The target is the signal recognition particle 9 kDa protein of Drosophila melanogaster.

Target sequence: MVFVKNWDDFEIAVENMYLANPQNCRLTMKYAHSKGHILLKMTDNVKCVQYKAENMPDLRKIEKITSNLVGHMASKE

Starting nanobody, numbered sequentially along the chain: QLQLVESGGGLVQAGGSMRLSCAASRNIVNVDVGWHRQAPGKQRELVAKIRGGSTDYADSVKGRFTISRDNTKNTVYLQMNSLKVEDTAVYYCAALIYLSGDEYWGQGTQVTVSS

A model of the two together, with the target as the first chain:
């Protein structure tokens, strides 16, 4: 399990994990309402990376990657 | 942050060979990486792309250029053979993150082919 501090590092790790093993990857979100942040996690059967989203720009990044992930899965066989 | 640094450019005689390197500061083993070039007064064009184990080339360089990847060094190469004066350009390495649409670009390296 790895927390990354930068969105850039998170999206690259997610890209590598997803494209290597798309059928086993899961993206999950947990809201920590007492802290006011979202924990975003990508995992496969082997590795896990996490990012803490704390502000509005982070929310747009999450929306973008989740939307594209759904589109990517729909276009692949 | 992902940084891409191109190297290996310079002056070469027509008919010669040159190898460009694109060193990544992060693991990009499954990331789409391409070489682009921009000749003076021209639009930037894709020259070669490597995606997983697949490669793709512009028609103008097929058979002369080869893109490859060394995953142990996080480095992508462009081997350029049978160089022509019209290959003269600034060559850029670019990574495209499919899931986000974000692009990462290097600073470029100059390749000059003299007759």
């Amino acid at each position: 399990m790895v927390f990354v501090k930068n969105w850039d590092d998170f999206e690259i790790a997610v890209e590598n994990m997803y494209l290597a093993n798309p059928q086993n990857c899961r993206l999950t979100m947990k809201y920590a309402h007492s802290k006011g942040h979202i924990l975003l996690k990508m995992t496969d059967n082997v590795k896990c990376v996490q990012y803490k989203a704390e502000n509005m720009p982070d929310l747009r990044k999450i929306e973008k990657i989740t939307s594209n992930l759904v589109g990517h899965m729909a276009s692949k066989e | 942050q992902l940084q891409l640094v191109e190297s290996g450019g310079g002056l070469v005689q027509a008919g010669g060979s040159m190898r460009l390197s694109c060193a990544a500061s992060r693991n990009i083993v499954n990331v789409d990486v391409g070489w682009h070039r921009q000749a003076p007064g021209k639009q930037r064009e894709l020259v070669a792309k490597i995606r997983g184990g697949s490669t793709d080339y512009a028609d103008s360089v097929k058979g002369r250029f080869t893109i490859s990847r060394d995953n142990t060094k996080n480095t992508v190469y462009l081997q350029m053979n049978s160089l022509k004066v019209e290959d003269t350009a600034v060559y850029y390495c670019a990574a495209l993150i499919y899931l986000s649409g974000d692009e990462y670009w290097g600073q470029g390296t100059q390749v000059t082919v003299s007759s």

All structures and effects here come from comparing computed predictions of the interface, not from measurement.

## Variant 1: I28K + S100L

With I28K + S100L, predicted binding weakens. I28 in CDR1 only grazes target N16, while S100 in CDR3 hydrogen-bonds to target E11 and, through its backbone, to K64. The variant cannot be placed reliably on the target, and either substitution could be responsible. The starting nanobody remains the working design.

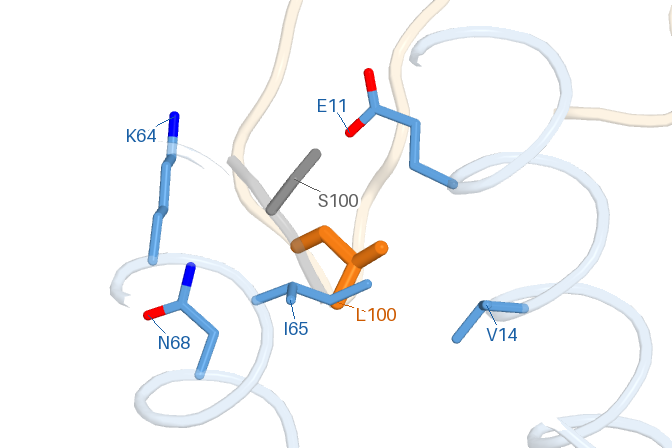
S100L, with the old side chain gray, the new one orange, and target E11, V14, K64, I65 and N68 blue. In every panel, a dashed line is a polar contact in that particular model; the text goes by what most predictions agree on, which may be fewer bonds.

## Variant 2: V31L + Y98N

Following V31L + Y98N, modelled binding is about the same, and the pair is not kept. The larger leucine in CDR1 rests against target E15, which valine hardly reaches. In CDR3, asparagine keeps the backbone bond to target E15 and trades tyrosine's packing on H72 for another hydrogen bond to E15. Binder L99 loses contact with target V14 and Y18, so gains and losses may cancel.

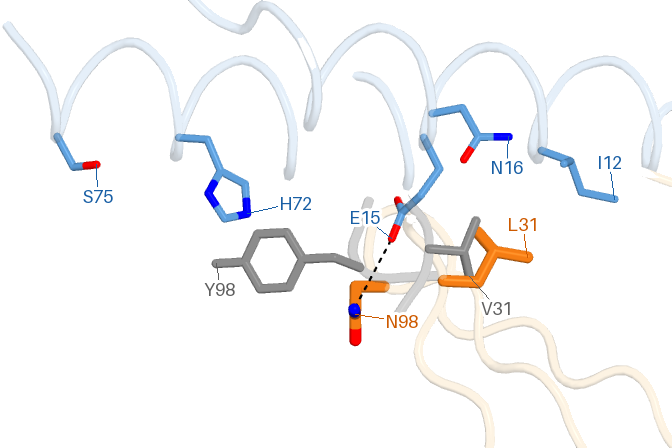
Y98N and V31L beside target E15, N16 and H72.

## Variant 3: R26H + I97R

Against the working design, R26H + I97R is predicted to be far worse and is dropped. R26 in CDR1 forms a salt bridge with target D9, and I97 in CDR3 lies against target E11 and E15. Mostly neutral histidine may forfeit the bridge, or arginine may fit poorly despite its acidic neighbors. No dependable complex emerges to show which.

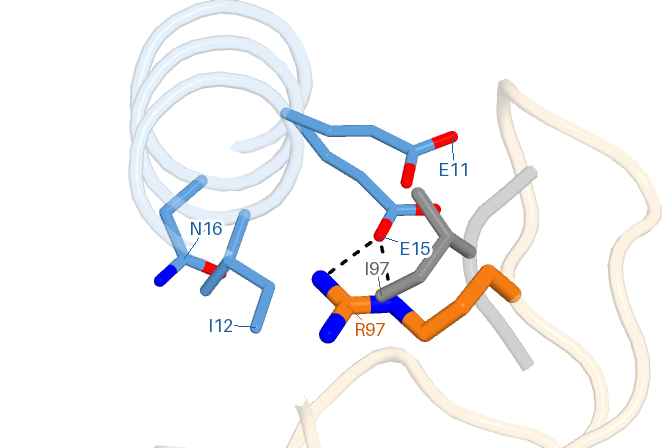
I97R near target E11, I12, E15 and N16.

## Variant 4: V29S + Y104K

With V29S + Y104K, computed binding holds steady, and the working design stays. CDR1 position 29 just brushes target N16 with either side chain. In CDR3, lysine replaces tyrosine's hydrogen bonds to target D8 and E11 with salt bridges, suggesting that this acidic patch accepts either a neutral donor or a positive charge.

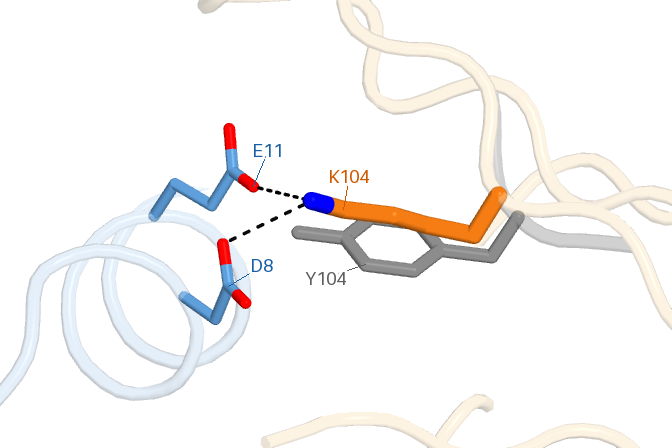
Y104K with target D8 and E11.

## Variant 5: N30T + Y104T

Following N30T + Y104T, predicted binding is sharply reduced, and both are discarded. N30 in CDR1 packs and hydrogen-bonds with target N16, while Y104 reaches target D8 and E11. Threonine may be too short at 104, or its branching may disturb CDR1, but the modelled complex is too uncertain to tell.

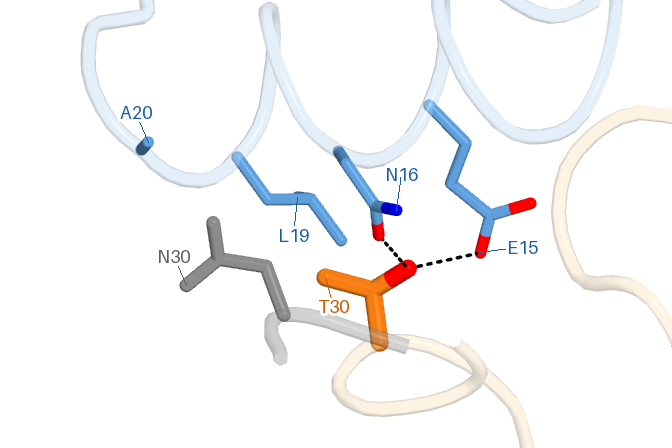
N30T beside target E15, N16, L19 and A20.

## Variant 6: G52R + Y98L

Compared with the working design, G52R + Y98L is predicted to bind slightly better. G52 in CDR2 has no stable contact, whereas arginine reaches target L19, lying against it and hydrogen-bonding to its backbone. L98 preserves tyrosine's backbone bond to target E15 and its packing on H72, so the aromatic ring seems dispensable. Neither effect is isolated, and both substitutions join the working design.

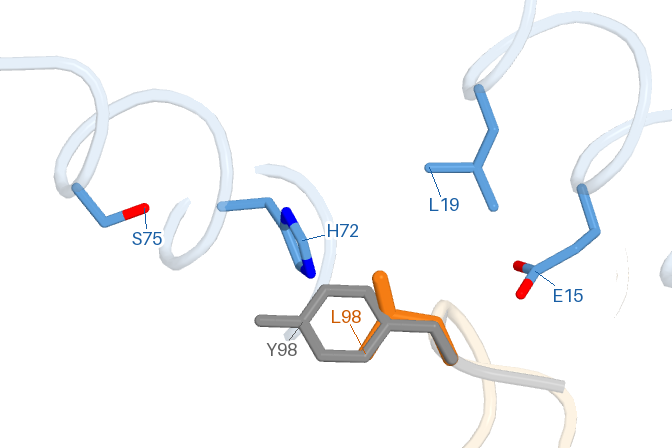
Y98L near target E15, L19, H72 and S75.

## Variant 7: N27L + N30I

With N27L + N30I, modelled binding weakens greatly, and neither is kept. Both CDR1 asparagines hydrogen-bond to target N16 through their backbones, and N30 also contacts target L19. The variant has no trustworthy placement. Branched hydrophobic side chains might alter the loop shape that presents those backbone groups.

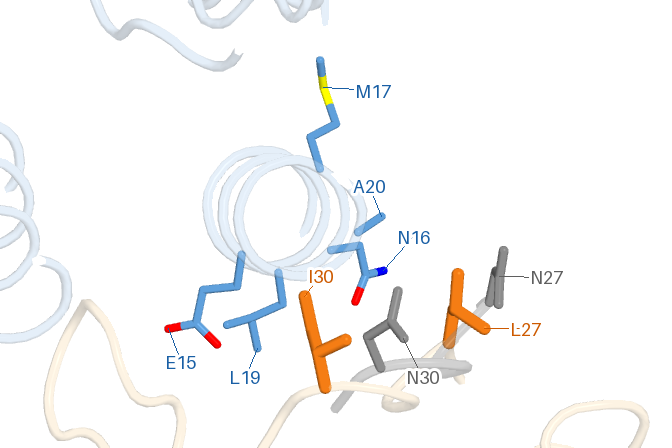
N30I and N27L around target N16, L19 and A20.

## Variant 8: L99V + S100R

Following L99V + S100R, expected binding falls steeply, and the pair is dropped. L99 in CDR3 nestles among target V14, Y18, I65 and L69, a hydrophobic pocket that valine may underfill. Arginine at 100 would also bring positive charge near target K64. Both explanations are inferences, since the variant yields no reliable bound structure.

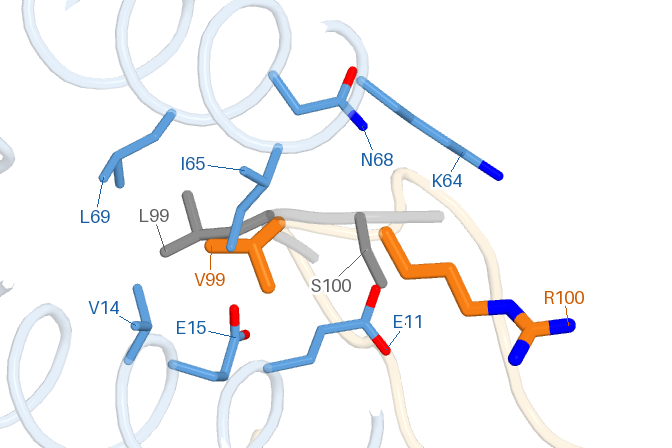
L99V and S100R among target E11, V14, K64, I65 and L69.

## Variant 9: I28S + V31A

Relative to the working design, I28S + V31A is predicted to be worse and is set aside. I28 only skims target N16, and V31 skims target E15 and N16, yet the variant's position on the target becomes uncertain. Such light contacts do not explain the loss; these hydrophobic side chains may instead support CDR1 itself.

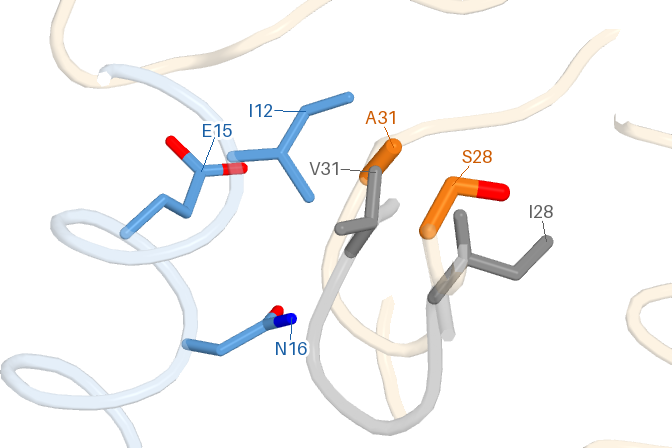
V31A and I28S near target I12, E15 and N16.

## Variant 10: N30F + D102H

With N30F + D102H, predicted binding holds steady, so the working design is unchanged. F30 keeps the backbone bond to target N16 and spreads over N16, L19 and A20, showing that asparagine is not strictly required here. In CDR3, histidine replaces aspartate's like-charge encounter with target E11 by a hydrogen bond. However, target K64 loses both its salt bridge with binder D102 and its bond to the S100 backbone.

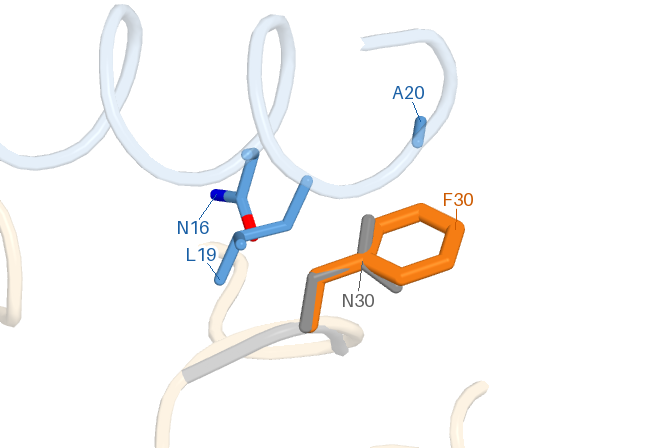
N30F with target N16, L19 and A20.

## Variant 11: L99F + D102Q

Following L99F + D102Q, computed binding is reduced, and neither is kept. F99 retains target Y18 and L69 but exchanges V14 and I65 for packing on E15, N68 and H72, perhaps a shallower fit. Q102 gives up the salt bridge to target K64, and binder R52 and S100 lose hydrogen bonds to target L19 and K64, respectively. New salt bridges from binder R51 and R52 to target E77 apparently do not compensate.

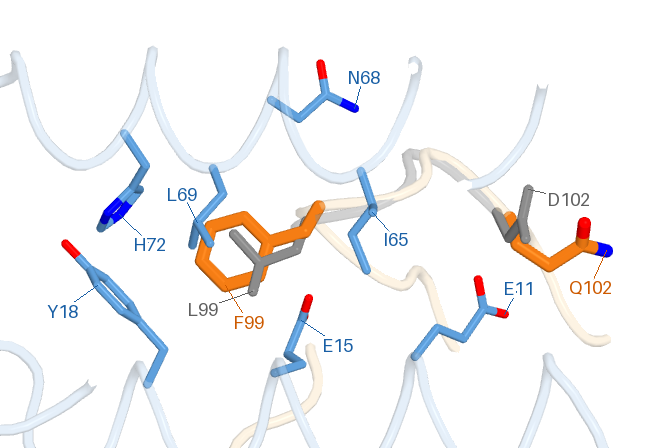
L99F and D102Q among target E11, Y18, I65, L69 and H72.

## Variant 12: V29N + L99W

Against the working design, V29N + L99W is predicted to be roughly equivalent and is not adopted. Position 29 remains at the fringe of target N16. Unlike phenylalanine, tryptophan keeps target V14 and I65, and it also reaches target W7, F10 and L27. Losses elsewhere may offset this wider packing: target Y18 and N68 no longer engage position 99, and binder L98 leaves target H72.

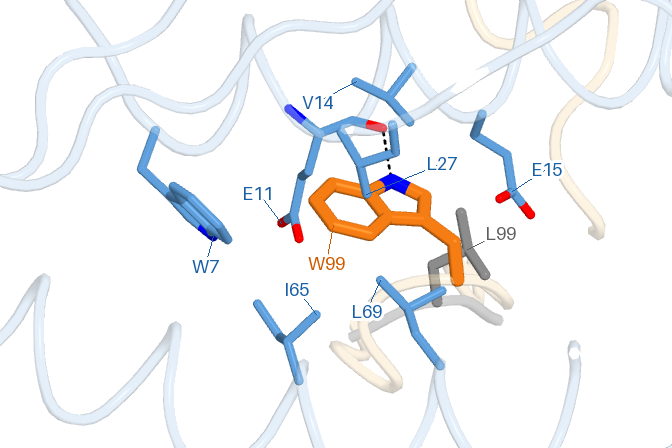
L99W among target W7, V14, L27, I65 and L69.

## Variant 13: D32E + D102H

With D32E + D102H, predicted binding improves slightly, and both enter the working design. CDR1 position 32 has no lasting target contact before or after. H102 again hydrogen-bonds to target E11, at the cost of the bonds to target K64. Relieving charge repulsion plausibly helps, but D102H gives no net gain alongside N30F, so it cannot take sole credit.

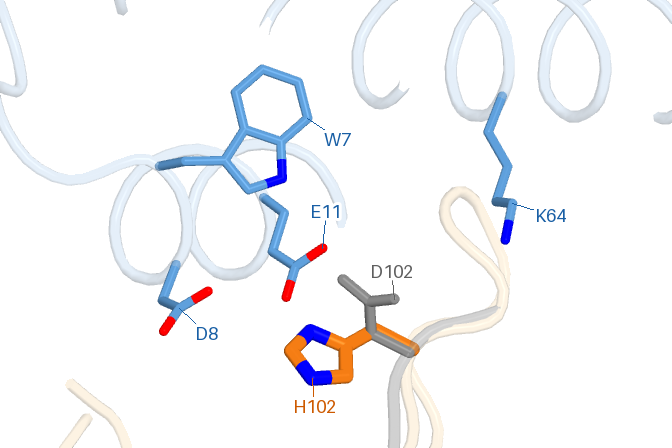
D102H beside target W7, D8, E11 and K64.

## Variant 14: N30Q + L98P

Following N30Q + L98P, modelled binding is greatly reduced, and the pair is discarded. L98 bonds to target E15 through its backbone; proline lacks an amide hydrogen and constrains the loop, so it could break that bond. The longer glutamine may also upset the hydrogen bonds to target N16. Without a credible bound structure, both ideas remain tentative.

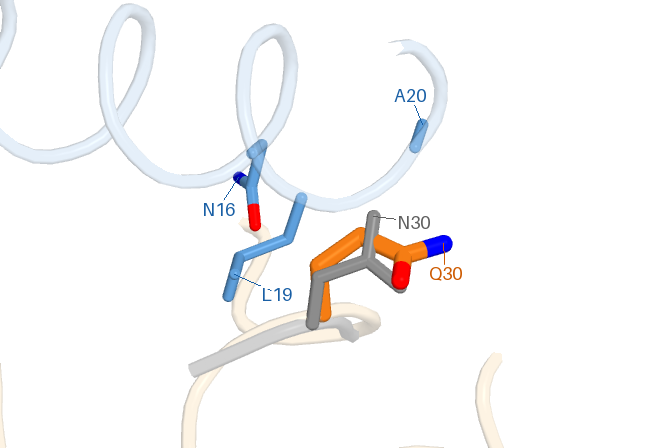
N30Q near target N16, L19 and A20.

## Variant 15: R52W + S100M

Compared with the working design, R52W + S100M is predicted to bind better, and both are kept. W52 loses arginine's bond to the target L19 backbone and finds no stable replacement. M100 exchanges serine's hydrogen bond to target E11 for packing against W7, E11, K61, K64 and I65. Flexible, unbranched and neutral, methionine may suit these nonpolar groups and lysine stems better than leucine or arginine, although each is tested only with a second substitution.

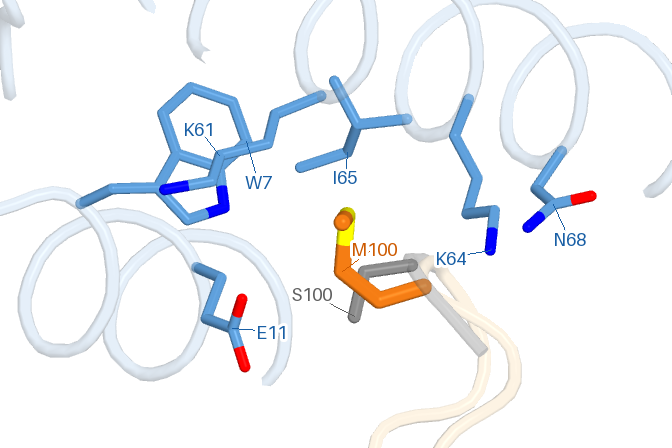
S100M among target W7, E11, K61, K64 and I65.

## The resulting design

The best design carries D32E + G52W + Y98L + S100M + D102H. It is predicted to bind far better than the starting nanobody, with moderate confidence in the modelled interface.

Final sequence: QLQLVESGGGLVQAGGSMRLSCAASRNIVNVEVGWHRQAPGKQRELVAKIRWGSTDYADSVKGRFTISRDNTKNTVYLQMNSLKVEDTAVYYCAALILLMGHEYWGQGTQVTVSS

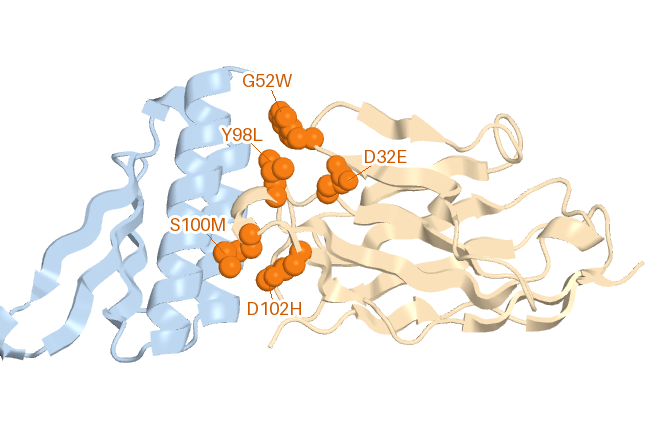
The whole final complex, with the target pale blue, the binder pale orange, and side chains that differ from the start as orange spheres.

The predictions favor a hydrophobic CDR3 stretch laid against the target's helices. Binder I97 covers target E11 and E15, L99 fills the pocket of target V14, Y18, I65 and L69, and a flexible methionine at 100 extends the packing toward target W7. Tryptophan appears tolerable at 99, while position 98 accepts varied side chains that preserve its backbone bond to target E15.

Around this core, the target's acidic D8, D9 and E11 favor donors or positive charges on the binder: arginine at 26, histidine at 102, and tyrosine or lysine at 104. CDR1 holds target N16 largely through backbone bonds, and the better-faring designs keep N27, hydrophobic bulk at 28 and 31, and asparagine or phenylalanine at 30.

The predictions discourage proline at binder position 98, valine or phenylalanine at 99, arginine at 97 or 100, leucine at 100, and threonine at 104. Each warning comes from paired substitutions, so it marks a risk rather than an isolated cause.